Designing a Minibinder Against the Ribonuclease P Protein

The target was the protein component of ribonuclease P, the enzyme that trims precursor tRNAs, from Mycoplasmatota. Its binding site comprised an exposed β-strand edge, a neighboring hydrophobic patch of sheet, and adjoining loops and helix.

Target sequence: MKKKFRLTERKVFASITKSKKKVFSQKYLIHFQENSLPHIRIAIITNKVNFKSAVVRNKIKRQVRTFFDCIQNKNHSLDLLLIINTAFLTGQYDANKKDFLNLINKVINFNKFKKGN

Starting binder, 74 residues long: QNSSFTYMFVSSEELKEMTRRLIEELIREGGKEGLRTAKKVARKLEEAGDDYVKIWPAHVEAFLVLQKVRAENQ

Structure prediction before any mutation:
Amino acid sequence: MKKKFRLTERKVFASITKSKKKVFSQKYLIHFQENSLPHIRIAIITNKVNFKSAVVRNKIKRQVRTFFDCIQNKNHSLDLLLIINTAFLTGQYDANKKDFLNLINKVINFNKFKKGN
Amino acid sequence: QNSSFTYMFVSSEELKEMTRRLIEELIREGGKEGLRTAKKVARKLEEAGDDYVKIWPAHVEAFLVLQKVRAENQ
Repeated sequence: MKKKFRLTERKVFASITKSKKKVFSQKYLIHFQENSLPHIRIAIITNKVNFKSAVVRNKIKRQVRTFFDCIQNKNHSLDLLLIINTAFLTGQYDANKKDFLNLINKVINFNKFKKGN
Repeated sequence: QNSSFTYMFVSSEELKEMTRRLIEELIREGGKEGLRTAKKVARKLEEAGDDYVKIWPAHVEAFLVLQKVRAENQ
């Protein structure tokens, strides 16, 4: 995952969590909002309360970055705050990937439909 | 079998209500494990208030335990 796709601005974290734009599964919660860039940015949150091992947190982030690289079209003006639930740990790689891409597609399709109005 | 769900644009109050429905089903169908989970999740909802990041894991816990006990009852 290229550095340009990383969401690191703290001001954005505060505004995006106040947004009503949310989607979730049992593994992921996505807060999302529009940005002014020609591409997606994503922050991947592995809470220390839920994931006490730094090795585990880093493995989760690395896996999710691999899933992000599988997004077919990243040219959407969207900021994503992705929170990982502990249900991720009991999932197999392919199931976690499919769930991630399904959620991302729902967010992208919502944004296209809203803009097309 | 693994079962999953996806929800979009659910408010914190809607998610709490959905979770309360799962608590009722856990009490009705879940035996000892269902009752224990229902009590735990109900306490988590009370403590969460409107904090979506706390409500969501409680909902997932109730959902997963209910699925487990339903599978065991077949």

Every structure and outcome described here was predicted by computer, and none was verified experimentally.

The starting binder used two main elements. Its extended N-terminal segment ran beside the target strand, with binder Y7 and F9 forming backbone hydrogen bonds to target F24 and K22, while binder F5, T6 and M8 packed against nearby side chains. Its third helix set Y52, V53, W56 and V60 against the sheet and an adjacent loop. Each variant was made from the best design so far, called the current lead, and compared with it. All changes refer to binder residues.

1. S4->A/F5->R/F9->R greatly reduced predicted binding. Binder S4 had only grazed the target, but F5 had rested on target F24, S25 and Q26, and F9 on target K21, F32 and F110. The variant could not be placed reliably. Trading two aromatic rings for positive charges near a lysine-rich surface was a plausible cause, though no change was tested alone.

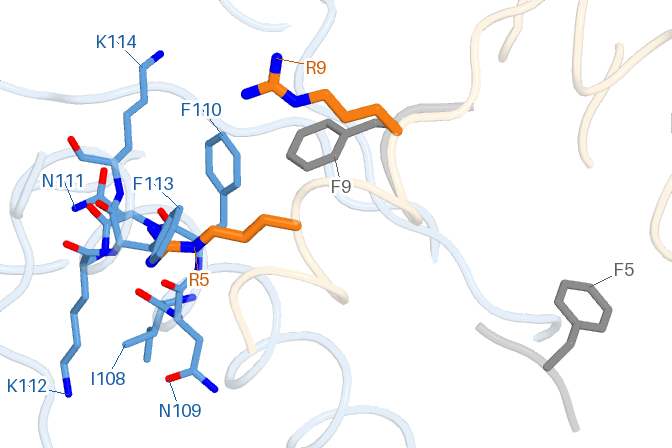
The F9->R and F5->R changes overlaid on the earlier pose near target F110, K112 and F113, with old side chains gray, new ones orange and target residues blue. The close-ups each come from a single predicted structure, whose polar contacts are dashed; a bond that most other predictions lack is treated as absent in the text.

2. T6->V/F9->Y/H59->F greatly improved predicted binding. Binder V6 kept threonine's contacts with target L103 and K106 while replacing a hydroxyl with a methyl. Binder Y9 retained the backbone bond and the packing on target K21 and F110, exchanging target F32 for K20. Binder F59 settled against target F24, which histidine had hardly reached. Better nonpolar packing probably helped, but the credit could not be divided. All three changes were carried forward.

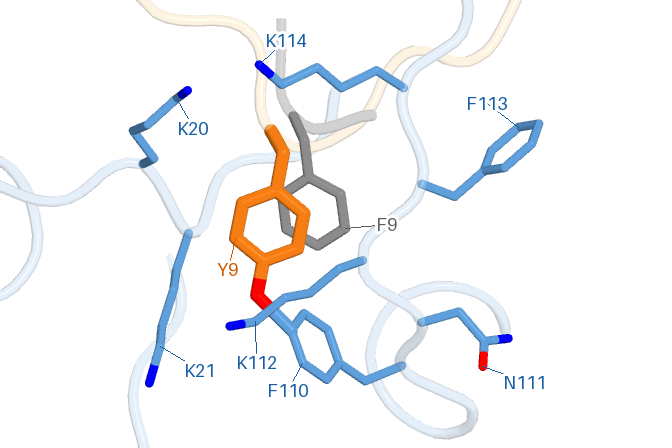
The F9->Y change beside target K20, K21 and F110.

3. M8->F was far inferior by the score. Methionine had fitted among target V23, F32 and F110; phenylalanine kept two of these partners but touched target K106 in place of F32. A flexible chain apparently reached where a rigid ring could not.

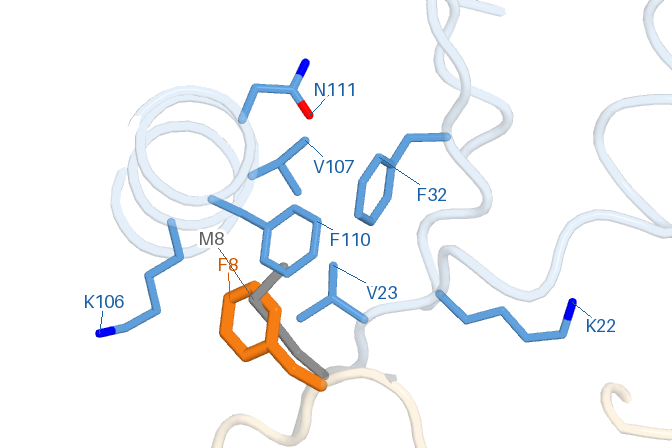
The M8->F change among target V23, F32, K106 and F110.

4. With V60->I, predicted binding fell sharply. Both side chains lay against target Q26 from the binder's third helix, so the contacts did not explain the cost of one extra carbon.

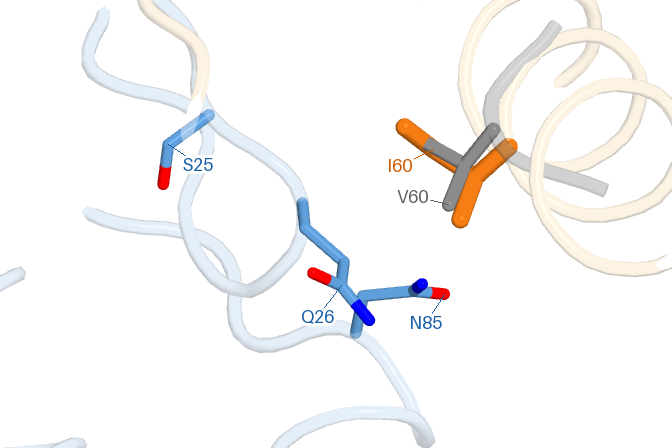
The V60->I change near target S25, Q26 and N85.

5. Y52->D scored far below the current lead. Tyrosine had covered target K22, F24 and L29. Aspartate formed a salt bridge with K22 but left both hydrophobic residues. Binder V10 gained a backbone hydrogen bond to target K22, while binder M8 and Y9 lost target F32 and K20, respectively. The new polar bonds seemingly could not repay the lost packing.

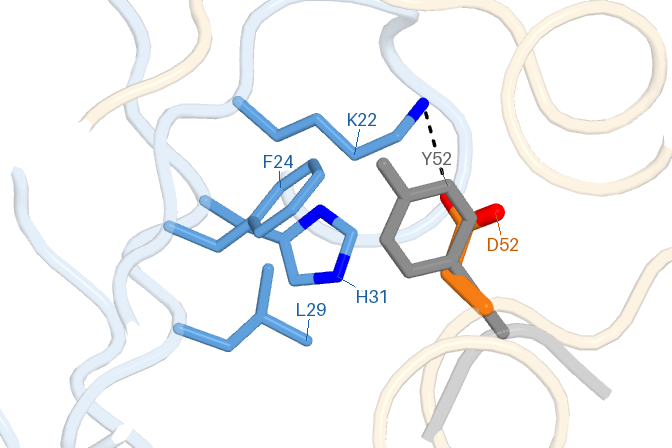
The Y52->D change with target K22, F24, L29 and H31.

6. S11->D reduced predicted binding. Neither residue at this loop position held a steady contact with the target, yet binder M8 lost touch with target F32, suggesting an indirect disturbance of the extended segment.

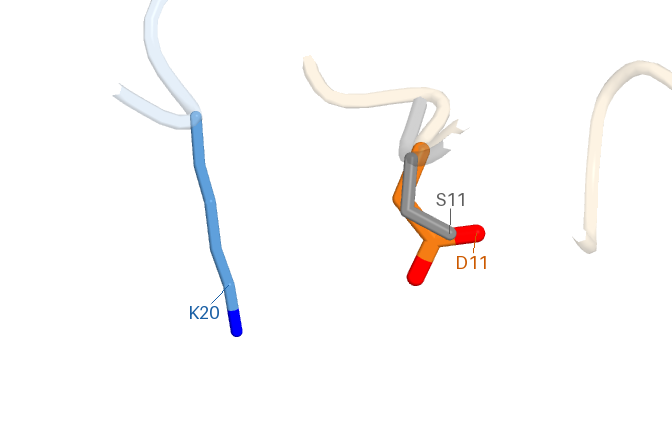
The S11->D change near target K20.

7. Y52->R was far inferior by the score. No dependable binding arrangement emerged. Arginine removed the ring that had covered target F24 and L29, and its charge may also have been repelled by target K22.

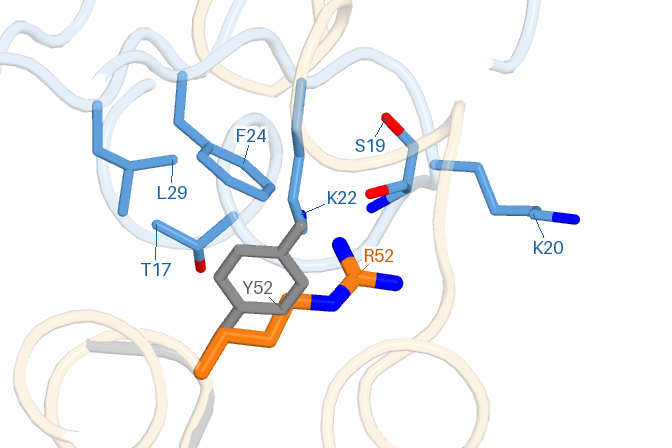
The Y52->R change overlaid on the earlier pose, near target K20, K22, F24 and L29.

8. Y52->W also lowered predicted binding steeply. With the binder's placement uncertain, no new contacts could be trusted. Aromatic character alone was evidently insufficient; perhaps the larger indole did not fit tyrosine's space among target K22, F24 and L29.

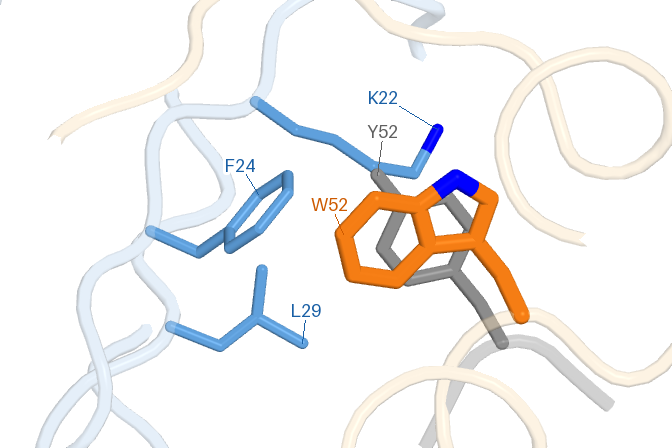
The Y52->W change beside target K22, F24 and L29.

9. Q1->K/W56->D/P57->A fell far short of the current lead by the score. Binder W56 had spanned target F24, K27, Y28, L29 and I83 through N85, and hydrogen-bonded to the backbone of target S25. The variant bound in a different pose, with its D56 contacting target T17, hydrogen-bonding to H31 and forming a salt bridge with K22. Binder K1 and A57 made no lasting contacts. Losing tryptophan was the likeliest cause, although it was not isolated.

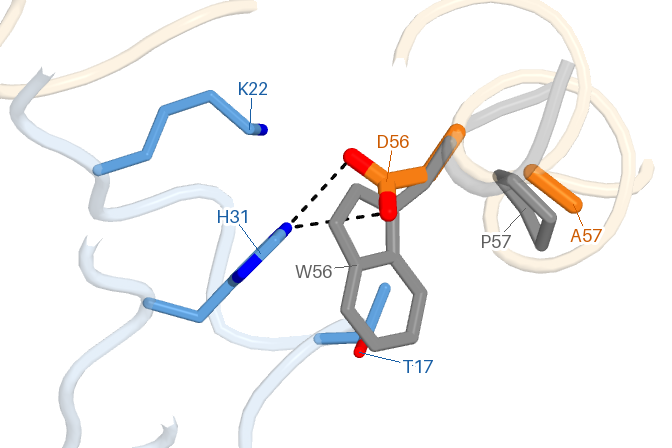
The W56->D and P57->A changes, with the old binder overlaid on the new pose, near target T17, K22 and H31.

10. After V6->N, predicted binding was much reduced. Asparagine still touched target L103 and K106 and added a hydrogen bond to target N102, while binder Y9 lost target K20. Placing a polar amide against leucine may have cost more than the bond returned.

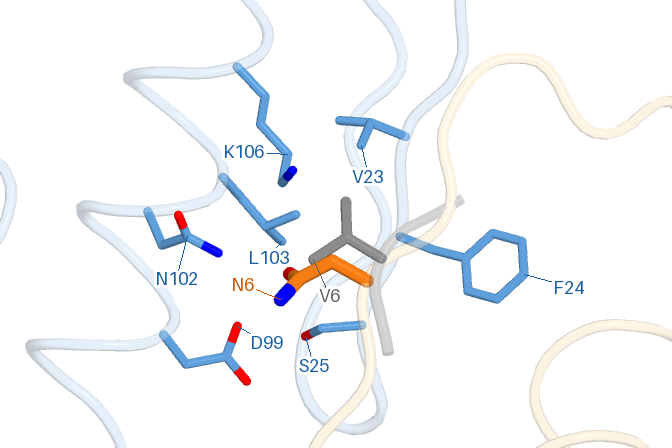
The V6->N change near target N102, L103 and K106.

11. Q1->F/F5->T/S11->Q was inferior by the score. Binder position 1 remained unengaged, and T5 only brushed target F24, S25 and Q26, where the ring had packed. Binder Q11 reached target K20 and hydrogen-bonded to its backbone, while target F32 switched partners from binder M8 to Y9. Lost packing at position 5 or a shift in the segment could have been responsible.

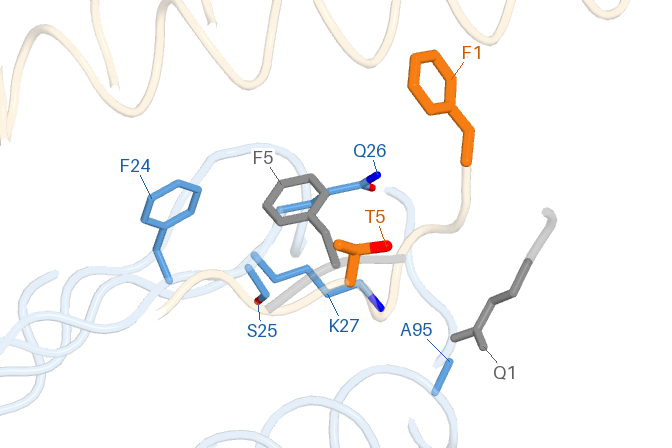
The F5->T and Q1->F changes with target F24, S25, Q26 and K27.

12. A large drop in predicted binding followed F5->S/V10->Y/E14->D. The complex was too uncertain to interpret. Binder V10 had only skimmed target F24 and binder E14 had no stable contact, so removal of the F5 ring was a natural suspect, though added bulk at position 10 may have contributed.

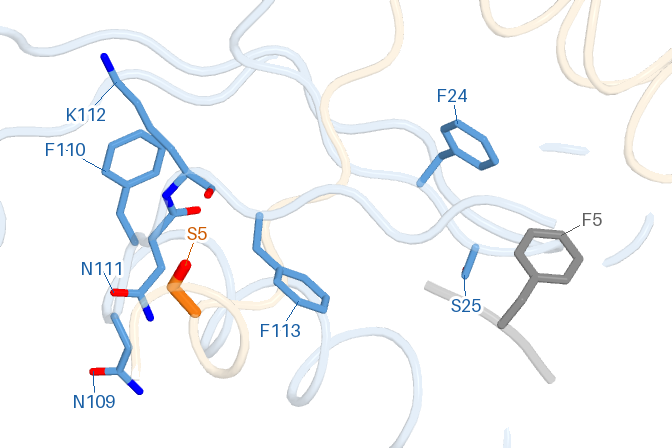
The F5->S change overlaid on the earlier pose, with target F24, S25 and F110.

13. Y9->K/L15->Y/L22->T proved far inferior by the score, and no reliable pose was found. Binder Y9 had lain against target K20, K21 and F110, an unpromising setting for another lysine. In the binder's first helix, L15 had touched target F24, whereas L22 had no steady target partner and may have supported the fold. These effects could not be separated.

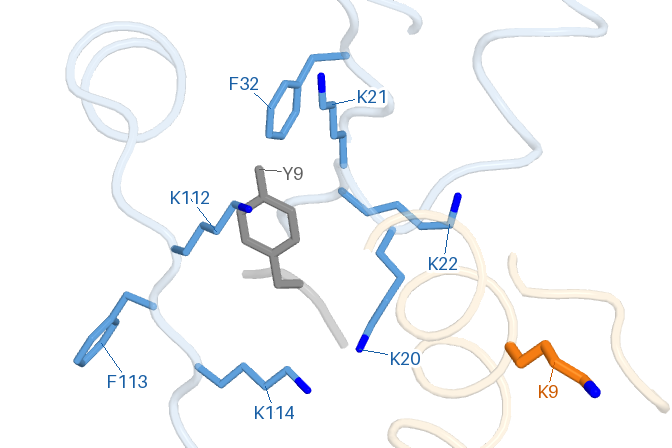
The Y9->K change overlaid on the earlier pose, near target K20, K21, K22 and F32.

14. E14->I/L15->Q/L64->F strongly reduced predicted binding and left the binder without a well-defined position. Binder L15 had provided nonpolar contact with target F24, for which glutamine was probably a poor substitute. Binder E14 had been unengaged and L64 had just grazed target Q26, but neither change could be ruled out.

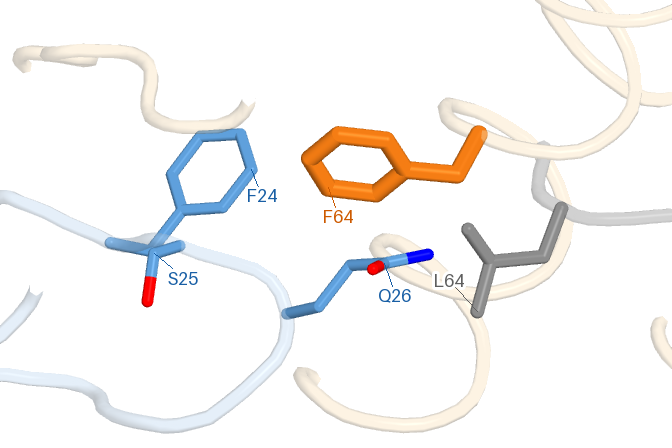
The L64->F change near target F24, S25 and Q26.

15. By the score, S11->Y was far inferior to the current lead. Tyrosine gained packing on target K20 that serine had lacked, but binder M8 again lost target F32. That loss accompanied every replacement of S11, suggesting that serine helped position the segment, though it did not explain the larger penalty here.

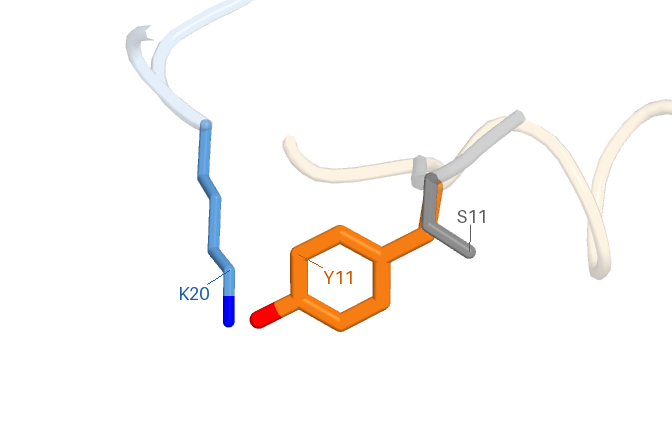
The S11->Y change beside target K20.

16. P57->E improved predicted binding. Proline had made only marginal contact with target N85. Glutamate hydrogen-bonded to target N50, and binder V60 gained packing on target N85. The new contacts, an acidic group facing a basic protein, and the removal of proline from a helix could each have helped. This change was kept.

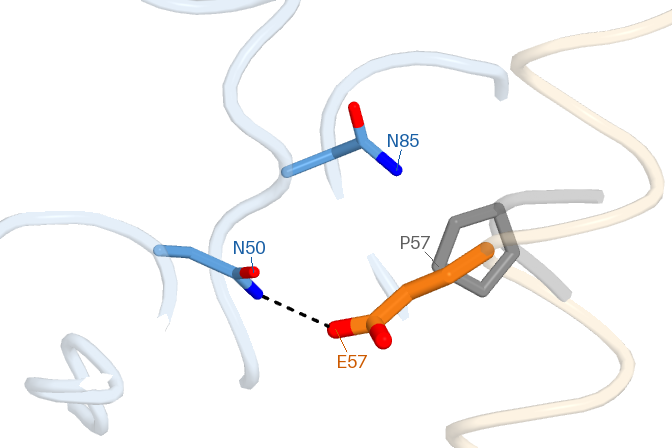
The P57->E change with target N50 and N85.

The best design was variant 16, carrying T6->V/F9->Y/P57->E/H59->F. It was far superior to the start by the score, and its interface was predicted with confidence.

Final sequence: QNSSFVYMYVSSEELKEMTRRLIEELIREGGKEGLRTAKKVARKLEEAGDDYVKIWEAFVEAFLVLQKVRAENQ

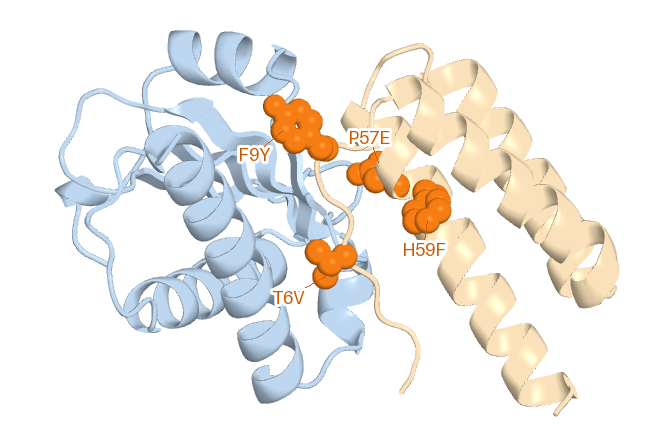
The whole final complex, with the target pale blue, the binder pale orange and side chains that differ from the start as orange spheres.

Against this target, the predictions favored an extended segment whose backbone paired with target K22 and F24 through binder positions 9 and 7. Its preferred side chains were phenylalanine at 5, a small nonpolar residue at 6, flexible methionine at 8, an aromatic ring at 9 and serine at 11. They also favored surrounding target F24 with binder Y7, V10, L15, Y52, W56 and F59. Tyrosine outperformed every alternative tried at 52, and W56 made the broadest contact. At the rim, the preferred binder residues were E57, reaching target N50, and V60. The evidence for positions 5, 9, 10, 15, 56 and 59 came from contacts and combined changes, and Y7 was never varied.

The predictions argued against replacing interface aromatics with charged or small polar residues, enlarging binder positions 8, 11, 52 or 60, and giving up nonpolar packing to gain a hydrogen bond or salt bridge.